The binder covers a surface made mostly of loops on its target, a DUF4468 domain-containing protein from an unclassified Pedobacter. The sequence shown may be just one domain of that protein. The binder is a 77-residue minibinder that reaches this surface with two helices and a loop.

Target sequence: MKKSILTILALLPIWAFAQKQDSTIFNGTKKIVLLNKATAKENYLAAGESLVSLEYKIGKKDTEFNQLSSEPLTIEGTNYYRQLVLEVTAKDNQIIITPKTKRLNNLMGELGPKETFEPTPFTKNKLSKDVYLRLEKLARAIGGKIIYSE

Starting binder: SEELTRETINYIALALIDATLQYNAIAKKMEEVKAGGGGDREQAEEDLKDMLKNFKKDIEFYSEKLSEMIAAVIASQ

Computed backbone of the complex, before any changes:
């Protein structure tokens, strides 16, 4: 009796902290998780090679934590252009790819709001559709099982 | 320096007016899309929501900035 209650309570915290994941893209998707059988170092190199093969320029690199990102790429938004950065974290058996965008103010935008790179959720607008097509193209170039995540 | 401050206040006021006019125009277009605009209606609505969010951010920022600058001018007199 008491052991069964304790077991149930031990499992509840795990579920309470789980992020939504699905093999099909959903509203609120913020990243792709690629599952594979490669080491973190192999995944880091594959991600970098794949970015270059898709004609992204490499921006920040962190070989200690196996993280890298593309240089900002200007893309069309709705009423403002955006800069896109693809951030990659390589781990044993997985690669996490997060798209971040920053709104570009117009020429008079030095007096405008401060803009920062933020994760770009999928919301089915034209911008998020373009962002996630780019993310999927990178994921397919690297290879592995594609999982969409919050 | 008073001329530069006046110019900056005028600049911010014009930016606020422009953002407000554009917000209102997009809000009107949203009503037209909801009334039956054909095409990919879901994407059109989500695009217009993003535009409204962007202009609302501008309106909020420029109105706060304008108030701050006007208050600073009054305090300096």
């Amino acid at each position: 009796m008491k052991k069964s209650i304790l077991t149930i309570l031990a499992l509840l915290p795990i579920w309470a902290f789980a992020q939504k994941q699905d093999s099909t893209i959903f509203n609120g998707t913020k990243k792709i998780v690629l599952l594979n059988k490669a080491t973190a170092k192999e995944n880091y190199l594959a991600a970098g090679e794949s970015l270059v093969s898709l004609e992204y320029k490499i921006g920040k690199k962190d070989t200690e934590f196996n993280q890298l990102s593309s240089e900002p790429l200007t893309i069309e938004g709705t009423n403002y252009y955006r800069q896109l950065v693809l951030e990659v974290t390589a781990k044993d058996n997985q690669i996490i790819i997060t798209p971040k965008t920053k709104r570009l103010n117009n020429l008079m935008g030095e007096l405008g709001p401060k803009e920062t790179f933020e994760p770009t959720p999928f919301t089915k607008n034209k911008l998020s559709k373009d962002v996630y097509l780019r993310l999927e193209k990178l994921a397919r170039a690297i290879g592995g099982k594609i999982i969409y995540s919050e | 320096s008073e001329e530069l401050t006046r110019e900056t206040i005028n600049y911010i006021a014009l930016a606020l007016i422009d953002a407000t006019l554009q917000y209102n125009a997009i809000a009107k277009k949203m009503e037209e899309v909801k009334a039956g605009g054909g095409g990919d209606r879901e994407q059109a609505e989500e695009d217009l929501k993003d535009m409204l969010k962007n202009f609302k951010k501008d309106i909020e920022f420029y109105s706060e900035k304008l108030s701050e600058m006007i208050a600073a001018v009054i305090a300096s007199q």

On the target, the surface includes a polar stretch from T78 to Y80, the strand residues R82 and R103, a largely nonpolar loop from L107 to P113, and the lysines K124, K126 and K129. Every structure and binding effect described here comes from computation, and none has been measured in a laboratory. Each round makes substitutions in the current lead, the best design so far, and is compared with it.

## Round 1: positions 51 and 61

Q: What happens when the binder's second helix takes M to N at position 51 and F to Q at position 61?

A: The variant scores below the starting design, which remains the lead. Binder M51 rests against target T78 and N79; asparagine still touches T78 and hydrogen-bonds to N79. Binder F61 lies on target G112 and P113, whereas glutamine reaches only P113. Both substitutions trade nonpolar surface for an amide, so poorer packing is a plausible cause, though neither is tested separately.

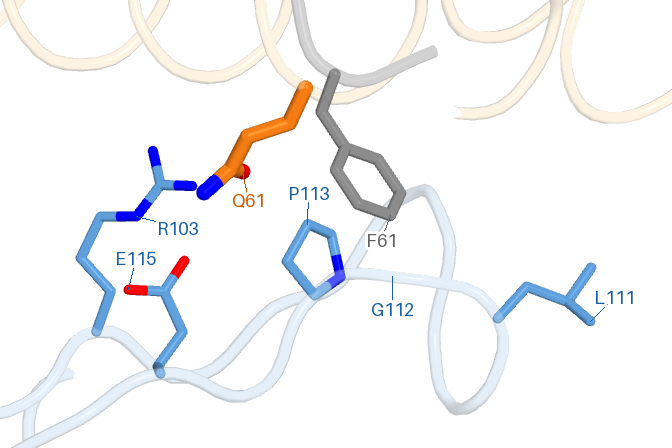
F to Q at position 61, with the old side chain gray, the new one orange, and target R103, L111, G112, P113 and E115 blue. In every panel, a dashed line is a polar contact in that particular model; only those that persist from model to model count as bonds in the text.

## Round 2: positions 54 and 62

Q: How does the second helix respond to N to W at position 54 together with Y to H at position 62?

A: This is a far poorer predicted binder, and it is dropped. In the lead, binder N54 hydrogen-bonds to target N79 and lies by Y80 and R103, while binder Y62 touches target G112. The variant cannot be placed reliably, so its contacts are unknown. Tryptophan may be too bulky for that polar spot, but the histidine could also be responsible.

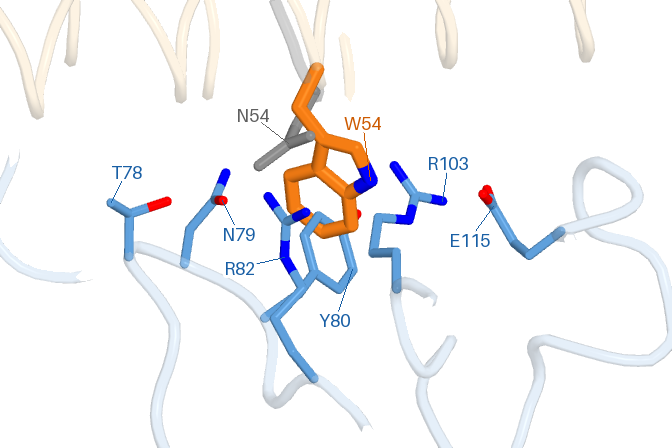
N to W at position 54, with the variant laid onto the earlier pose, beside target T78, N79, Y80, R82, R103 and E115.

## Round 3: position 61

Q: What does F to Y at position 61 do on its own?

A: The variant is expected to be a stronger binder and becomes the current lead. The ring still lies on target G112 and P113, and the residue now hydrogen-bonds to the backbone of L111 and G112. Binder N54 also gains contacts with target N79 and R82. Tyrosine plausibly suits this loop because it keeps a flat face against glycine and proline while offering a hydroxyl to exposed backbone.

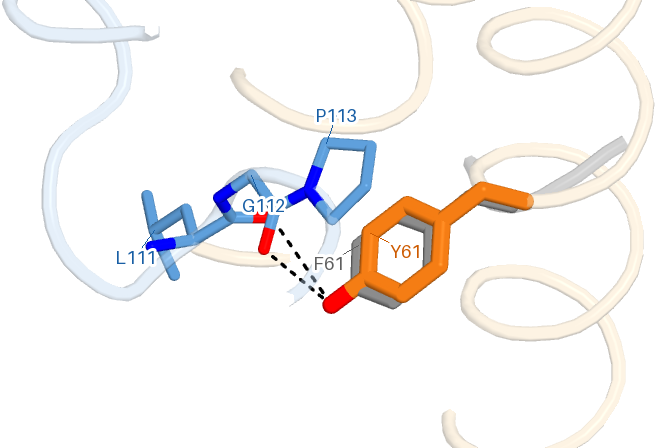
F to Y at position 61, with target L111, G112 and P113.

## Round 4: positions 19 and 43

Q: What follows from A to V at position 19, in the first helix, plus Q to E at position 43, in the second?

A: The pair is superior by the score, and both substitutions join Y61 in the new lead. Binder E43 stays against target N125 and K126 and replaces glutamine's hydrogen bond to K129 with a salt bridge. Position 19 has no lasting target contact as either residue. Elsewhere, binder Y11 gains a hydrogen bond to the backbone of target L111, and binder L14 settles onto target L107 and M108, although a few other contacts disappear. The charge pairing and the altered first-helix contacts could each contribute; this round cannot separate them.

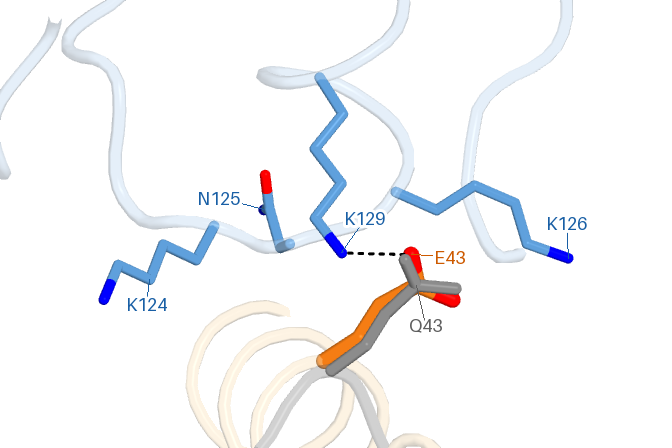
Q to E at position 43, with target K124, N125, K126 and K129.

## Round 5: position 21

Q: What is the effect of L to F at position 21 in the first helix?

A: The variant scores level with the current lead and is not kept. Binder L21 only grazes target L107, while phenylalanine lies against target N79 and Y80. The larger ring finds new neighbors, but the added contact brings no predicted gain.

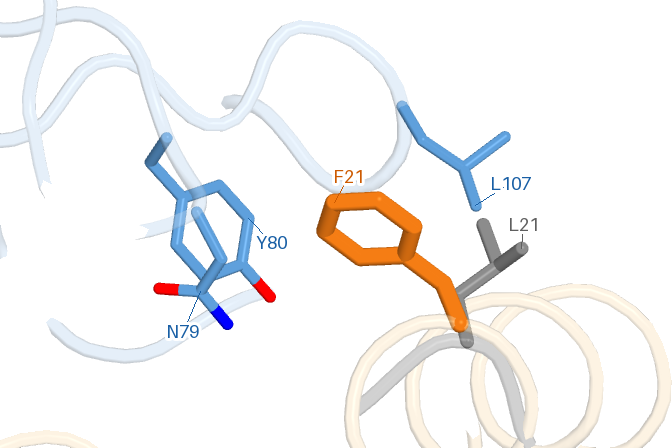
L to F at position 21, with target N79, Y80 and L107.

## Round 6: position 61

Q: In the current lead, what comes of Y to F at position 61?

A: Predicted binding is essentially unchanged, and Y61 stays. Phenylalanine loses the hydrogen bond to the backbone of target G112 but still covers G112 and P113. The advantage tyrosine shows in round 3 therefore seems to depend on the rest of the binder. With V19 and E43 present, either ring serves.

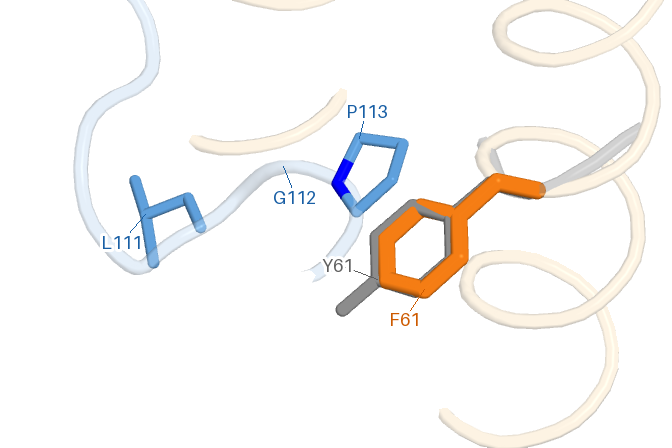
Y to F at position 61, with target L111, G112 and P113.

## Round 7: positions 61 and 67

Q: What if Y to F at position 61 is combined with S to L at position 67?

A: By the score it is a tie, so the lead holds. Binder F61 again keeps the packing on target G112 and P113 without the hydrogen bond. Position 67, farther along the second helix, does not engage the target as serine or leucine, and comparison with round 6 suggests that leucine adds little.

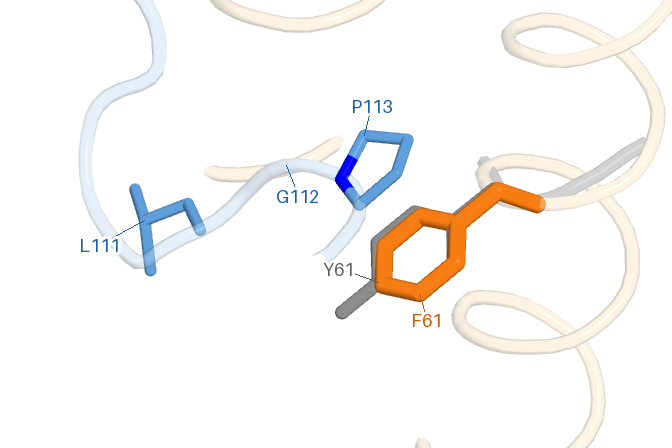
Y to F at position 61 in the round 7 variant, with target L111, G112 and P113.

## Round 8: positions 43 and 61

Q: How does the binder fare with E to Q at position 43 and Y to F at position 61?

A: It is expected to bind about as well as the current lead, which is retained. Binder Q43 hydrogen-bonds to target K129 in place of the salt bridge, and F61 behaves as before. Binder D40 also loses its salt bridge to K129, and binder L14 loses touch with target L107.

This variant differs from the starting design only by V19, so the E43 salt bridge is unlikely to explain round 4 alone. Valine may help indirectly, perhaps through the way the helices fit together, but it has no target contacts to confirm that.

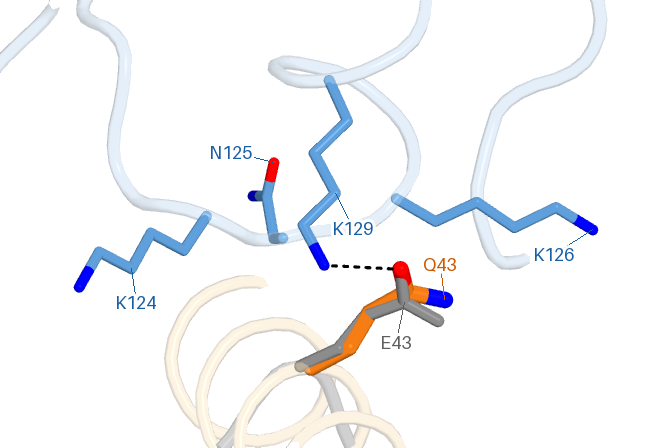
E to Q at position 43, with target K124, N125, K126 and K129.

## Round 9: position 56

Q: What results from reversing a charge in the second helix, K to E at position 56?

A: The variant scores far below the current lead and is discarded. Neither residue holds a contact with the target, so local contacts do not explain the drop. The first helix does sit differently: binder Y11 loses its hydrogen bond to target L111, and binder L14 leaves target L107 and M108, while binder T8 and A15 pick up L111 and M108, respectively. An indirect effect on the binder's shape or placement is possible.

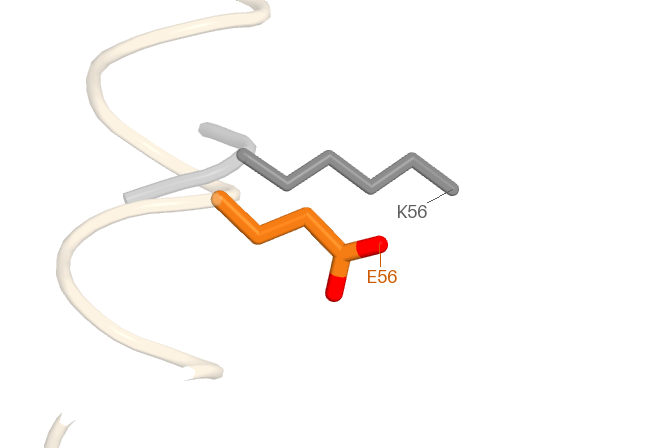
K to E at position 56, with no target residue near enough to draw.

## Round 10: position 33

Q: What does V to I at position 33, late in the first helix, change?

A: The score hardly moves, and the lead keeps V33. Both side chains are branched and nonpolar, and neither makes sustained contact with the target, which fits a neutral result.

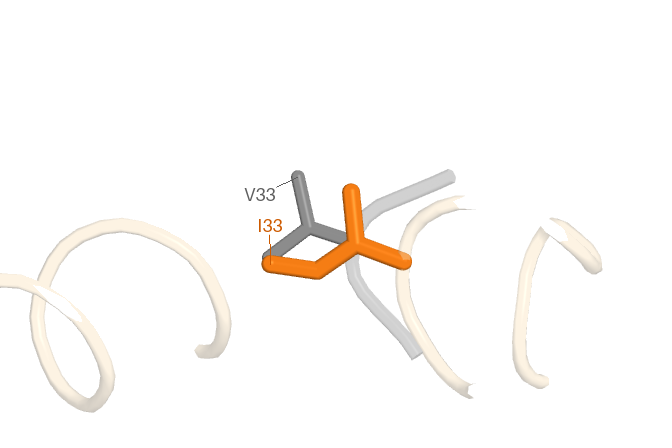
V to I at position 33, with no target residue close enough to show.

## Round 11: position 6

Q: How about R to E at position 6, early in the first helix?

A: It is neither a better nor a poorer predicted binder, and R6 stays. Neither residue has a stable target partner. Set beside round 9, this shows that charge reversals away from the interface can have very different predicted effects.

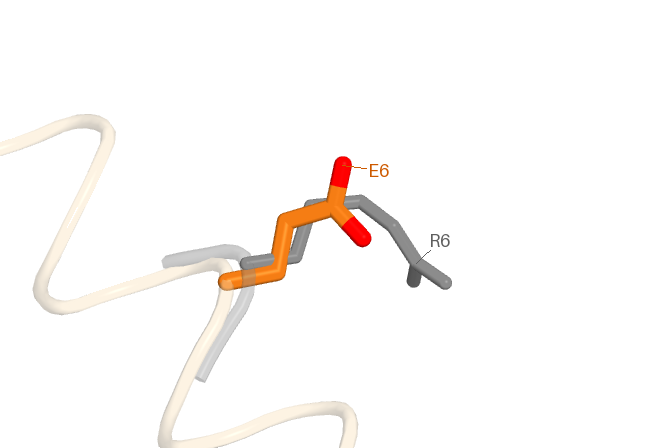
R to E at position 6, with no target residue within drawing range.

## Round 12: positions 47 and 58

Q: What happens with D to V at position 47 and D to Y at position 58, both in the second helix?

A: The variant is expected to be a much weaker binder and is set aside. In the lead, binder D47 touches target T78 and hydrogen-bonds to the backbone of K126. Binder D58 forms a salt bridge with target R103, though it also sits near the like-charged E115. No dependable pose emerges for the variant. Valine's side chain cannot hydrogen-bond and tyrosine cannot form a salt bridge, so either loss could matter.

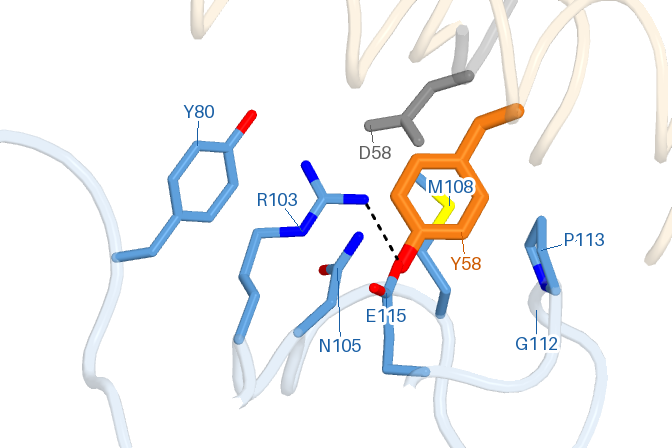
D to Y at position 58, with target Y80, R103, N105, M108, G112, P113 and E115.

## Round 13: positions 11 and 42

Q: What comes of pairing Y to F at position 11 with E to L at position 42?

A: The pair is greatly inferior by the score, and neither substitution is kept. Binder Y11 rests on target M108 and L111 and hydrogen-bonds to the L111 backbone, while binder E42 forms a salt bridge with target K124. The substitutions remove a hydroxyl from the first helix and a charge from the second. The variant's placement is too uncertain to show which matters more.

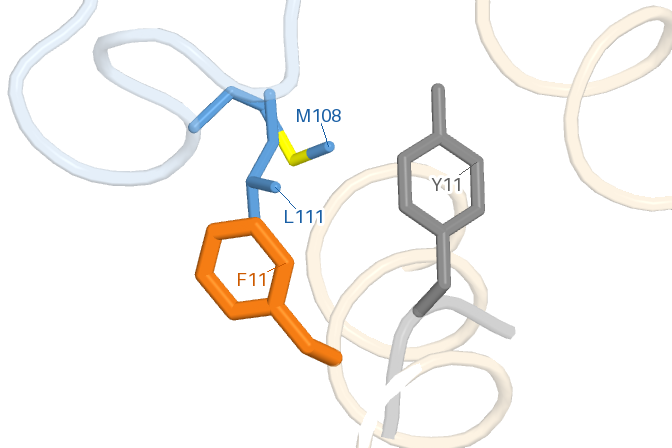
Y to F at position 11, with the variant laid onto the earlier pose, beside target M108 and L111.

## Round 14: positions 21 and 43

Q: What is the result of L to I at position 21 along with E to L at position 43?

A: Predicted binding is much weaker, leaving the lead in place. Binder I21 loses leucine's faint touch on target L107. Binder L43 gives up the packing on target N125 and K126 and the salt bridge to K129, and the first helix rearranges its contacts as in round 9. Since glutamine is tolerated at 43, this lysine-rich patch may need a polar partner more than a charged one, although I21 could share the blame.

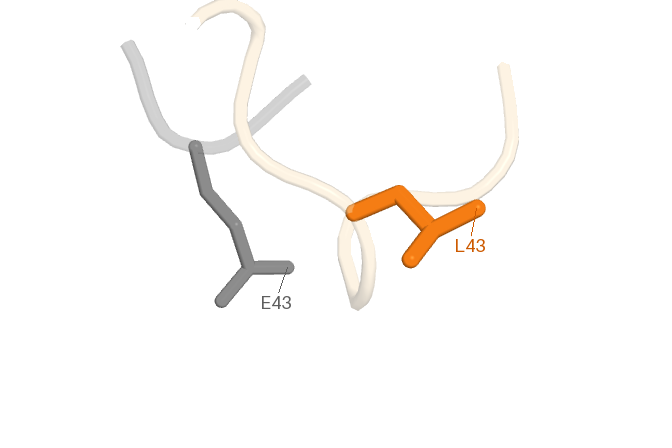
E to L at position 43, with the old binder laid onto the new pose and no target residue near enough to draw.

## Round 15: position 11

Q: What does Y to F at position 11 do alone?

A: It gives a far poorer predicted binder, so Y11 stays. Phenylalanine still lies on target M108 and L111 but lacks the hydrogen bond to the L111 backbone. Binder L14 and I17 also lose their hold on target L107, and L14 leaves M108. The hydroxyl appears to help seat the first helix on this loop, and its removal could be enough to explain round 13. The same substitution at position 61 is neutral in this lead, so a hydroxyl's value depends on its site.

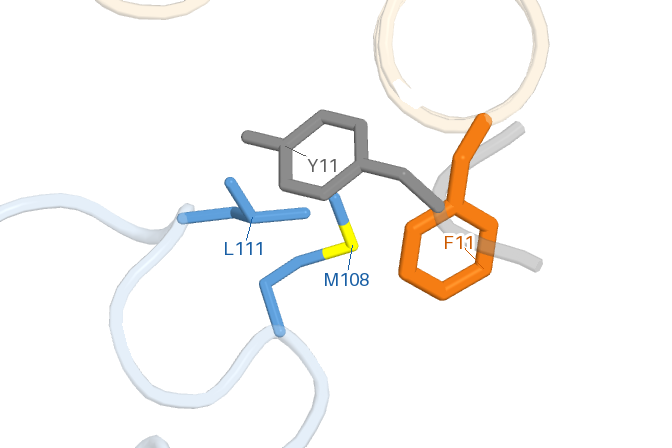
Y to F at position 11, with target M108 and L111.

## Round 16: positions 46 and 47

Q: How does the second helix take E to Q at position 46 and D to T at position 47?

A: The variant scores far below the current lead and is not adopted. Binder Q46 keeps contact with target N125 but loses K124. Binder T47 preserves both the contact with target T78 and the hydrogen bond to the K126 backbone. These local changes look small for such a drop. Removing two negative charges beside the target's lysines may weaken the attraction, and the first helix again loses its Y11 hydrogen bond and its L14 contact with target L107.

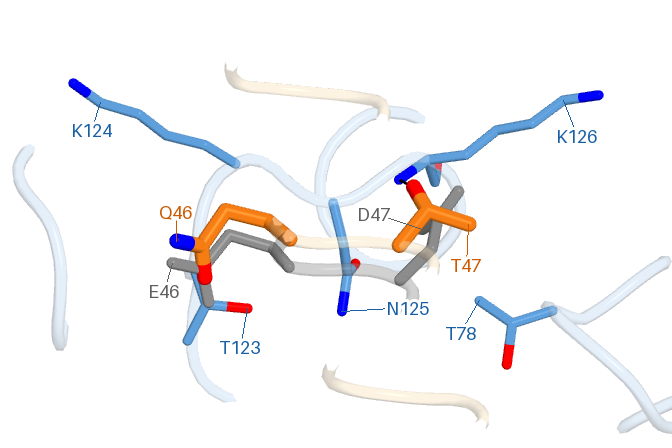
D to T at position 47 and E to Q at position 46, with target T78, T123, K124, N125 and K126.

## The resulting design

The best design overall is the lead from round 4, carrying A to V at position 19, Q to E at position 43 and F to Y at position 61. It is expected to be a much stronger binder than the starting design, and its interface is modelled with confidence.

Final binder: SEELTRETINYIALALIDVTLQYNAIAKKMEEVKAGGGGDREEAEEDLKDMLKNFKKDIEYYSEKLSEMIAAVIASQ

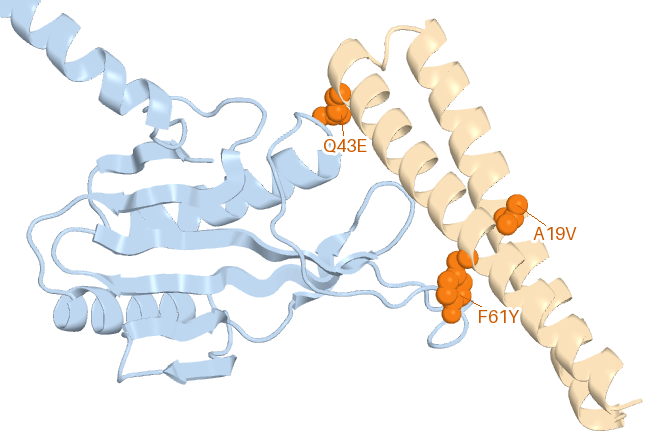
The whole final complex, with the target pale blue, the binder pale orange, and side chains that differ from the start as orange spheres.

## What this target wants

On the target loop from L107 to P113, the predictions favor nonpolar packing combined with hydrogen bonds to the backbone. Binder Y11 has the clearest support, hydroxyl included. Nonpolar L14 and I17 lie nearby, and position 61 does well with either tyrosine or phenylalanine. In the final model, binder D18 and Q22 add hydrogen bonds to target Y80, and binder M51 covers target T78 and N79.

Facing the target's lysines and arginines, the predictions favor acidic or polar side chains. Binder D40, E42 and E43 pair with target K129 or K124, with E46 and D47 alongside, while binder D50 and D58 meet target R82 and R103. Position 43 also accepts glutamine. Support for these residues comes mostly from modelled contacts and paired substitutions, so their individual importance is uncertain.

The predictions argue against removing the Y11 hydroxyl, stripping acids from the second helix or making them nonpolar, and the paired substitutions tried at 51 and 61 and at 54 and 62. They also favor keeping K56 and probably V19, even though neither has a lasting contact with the target.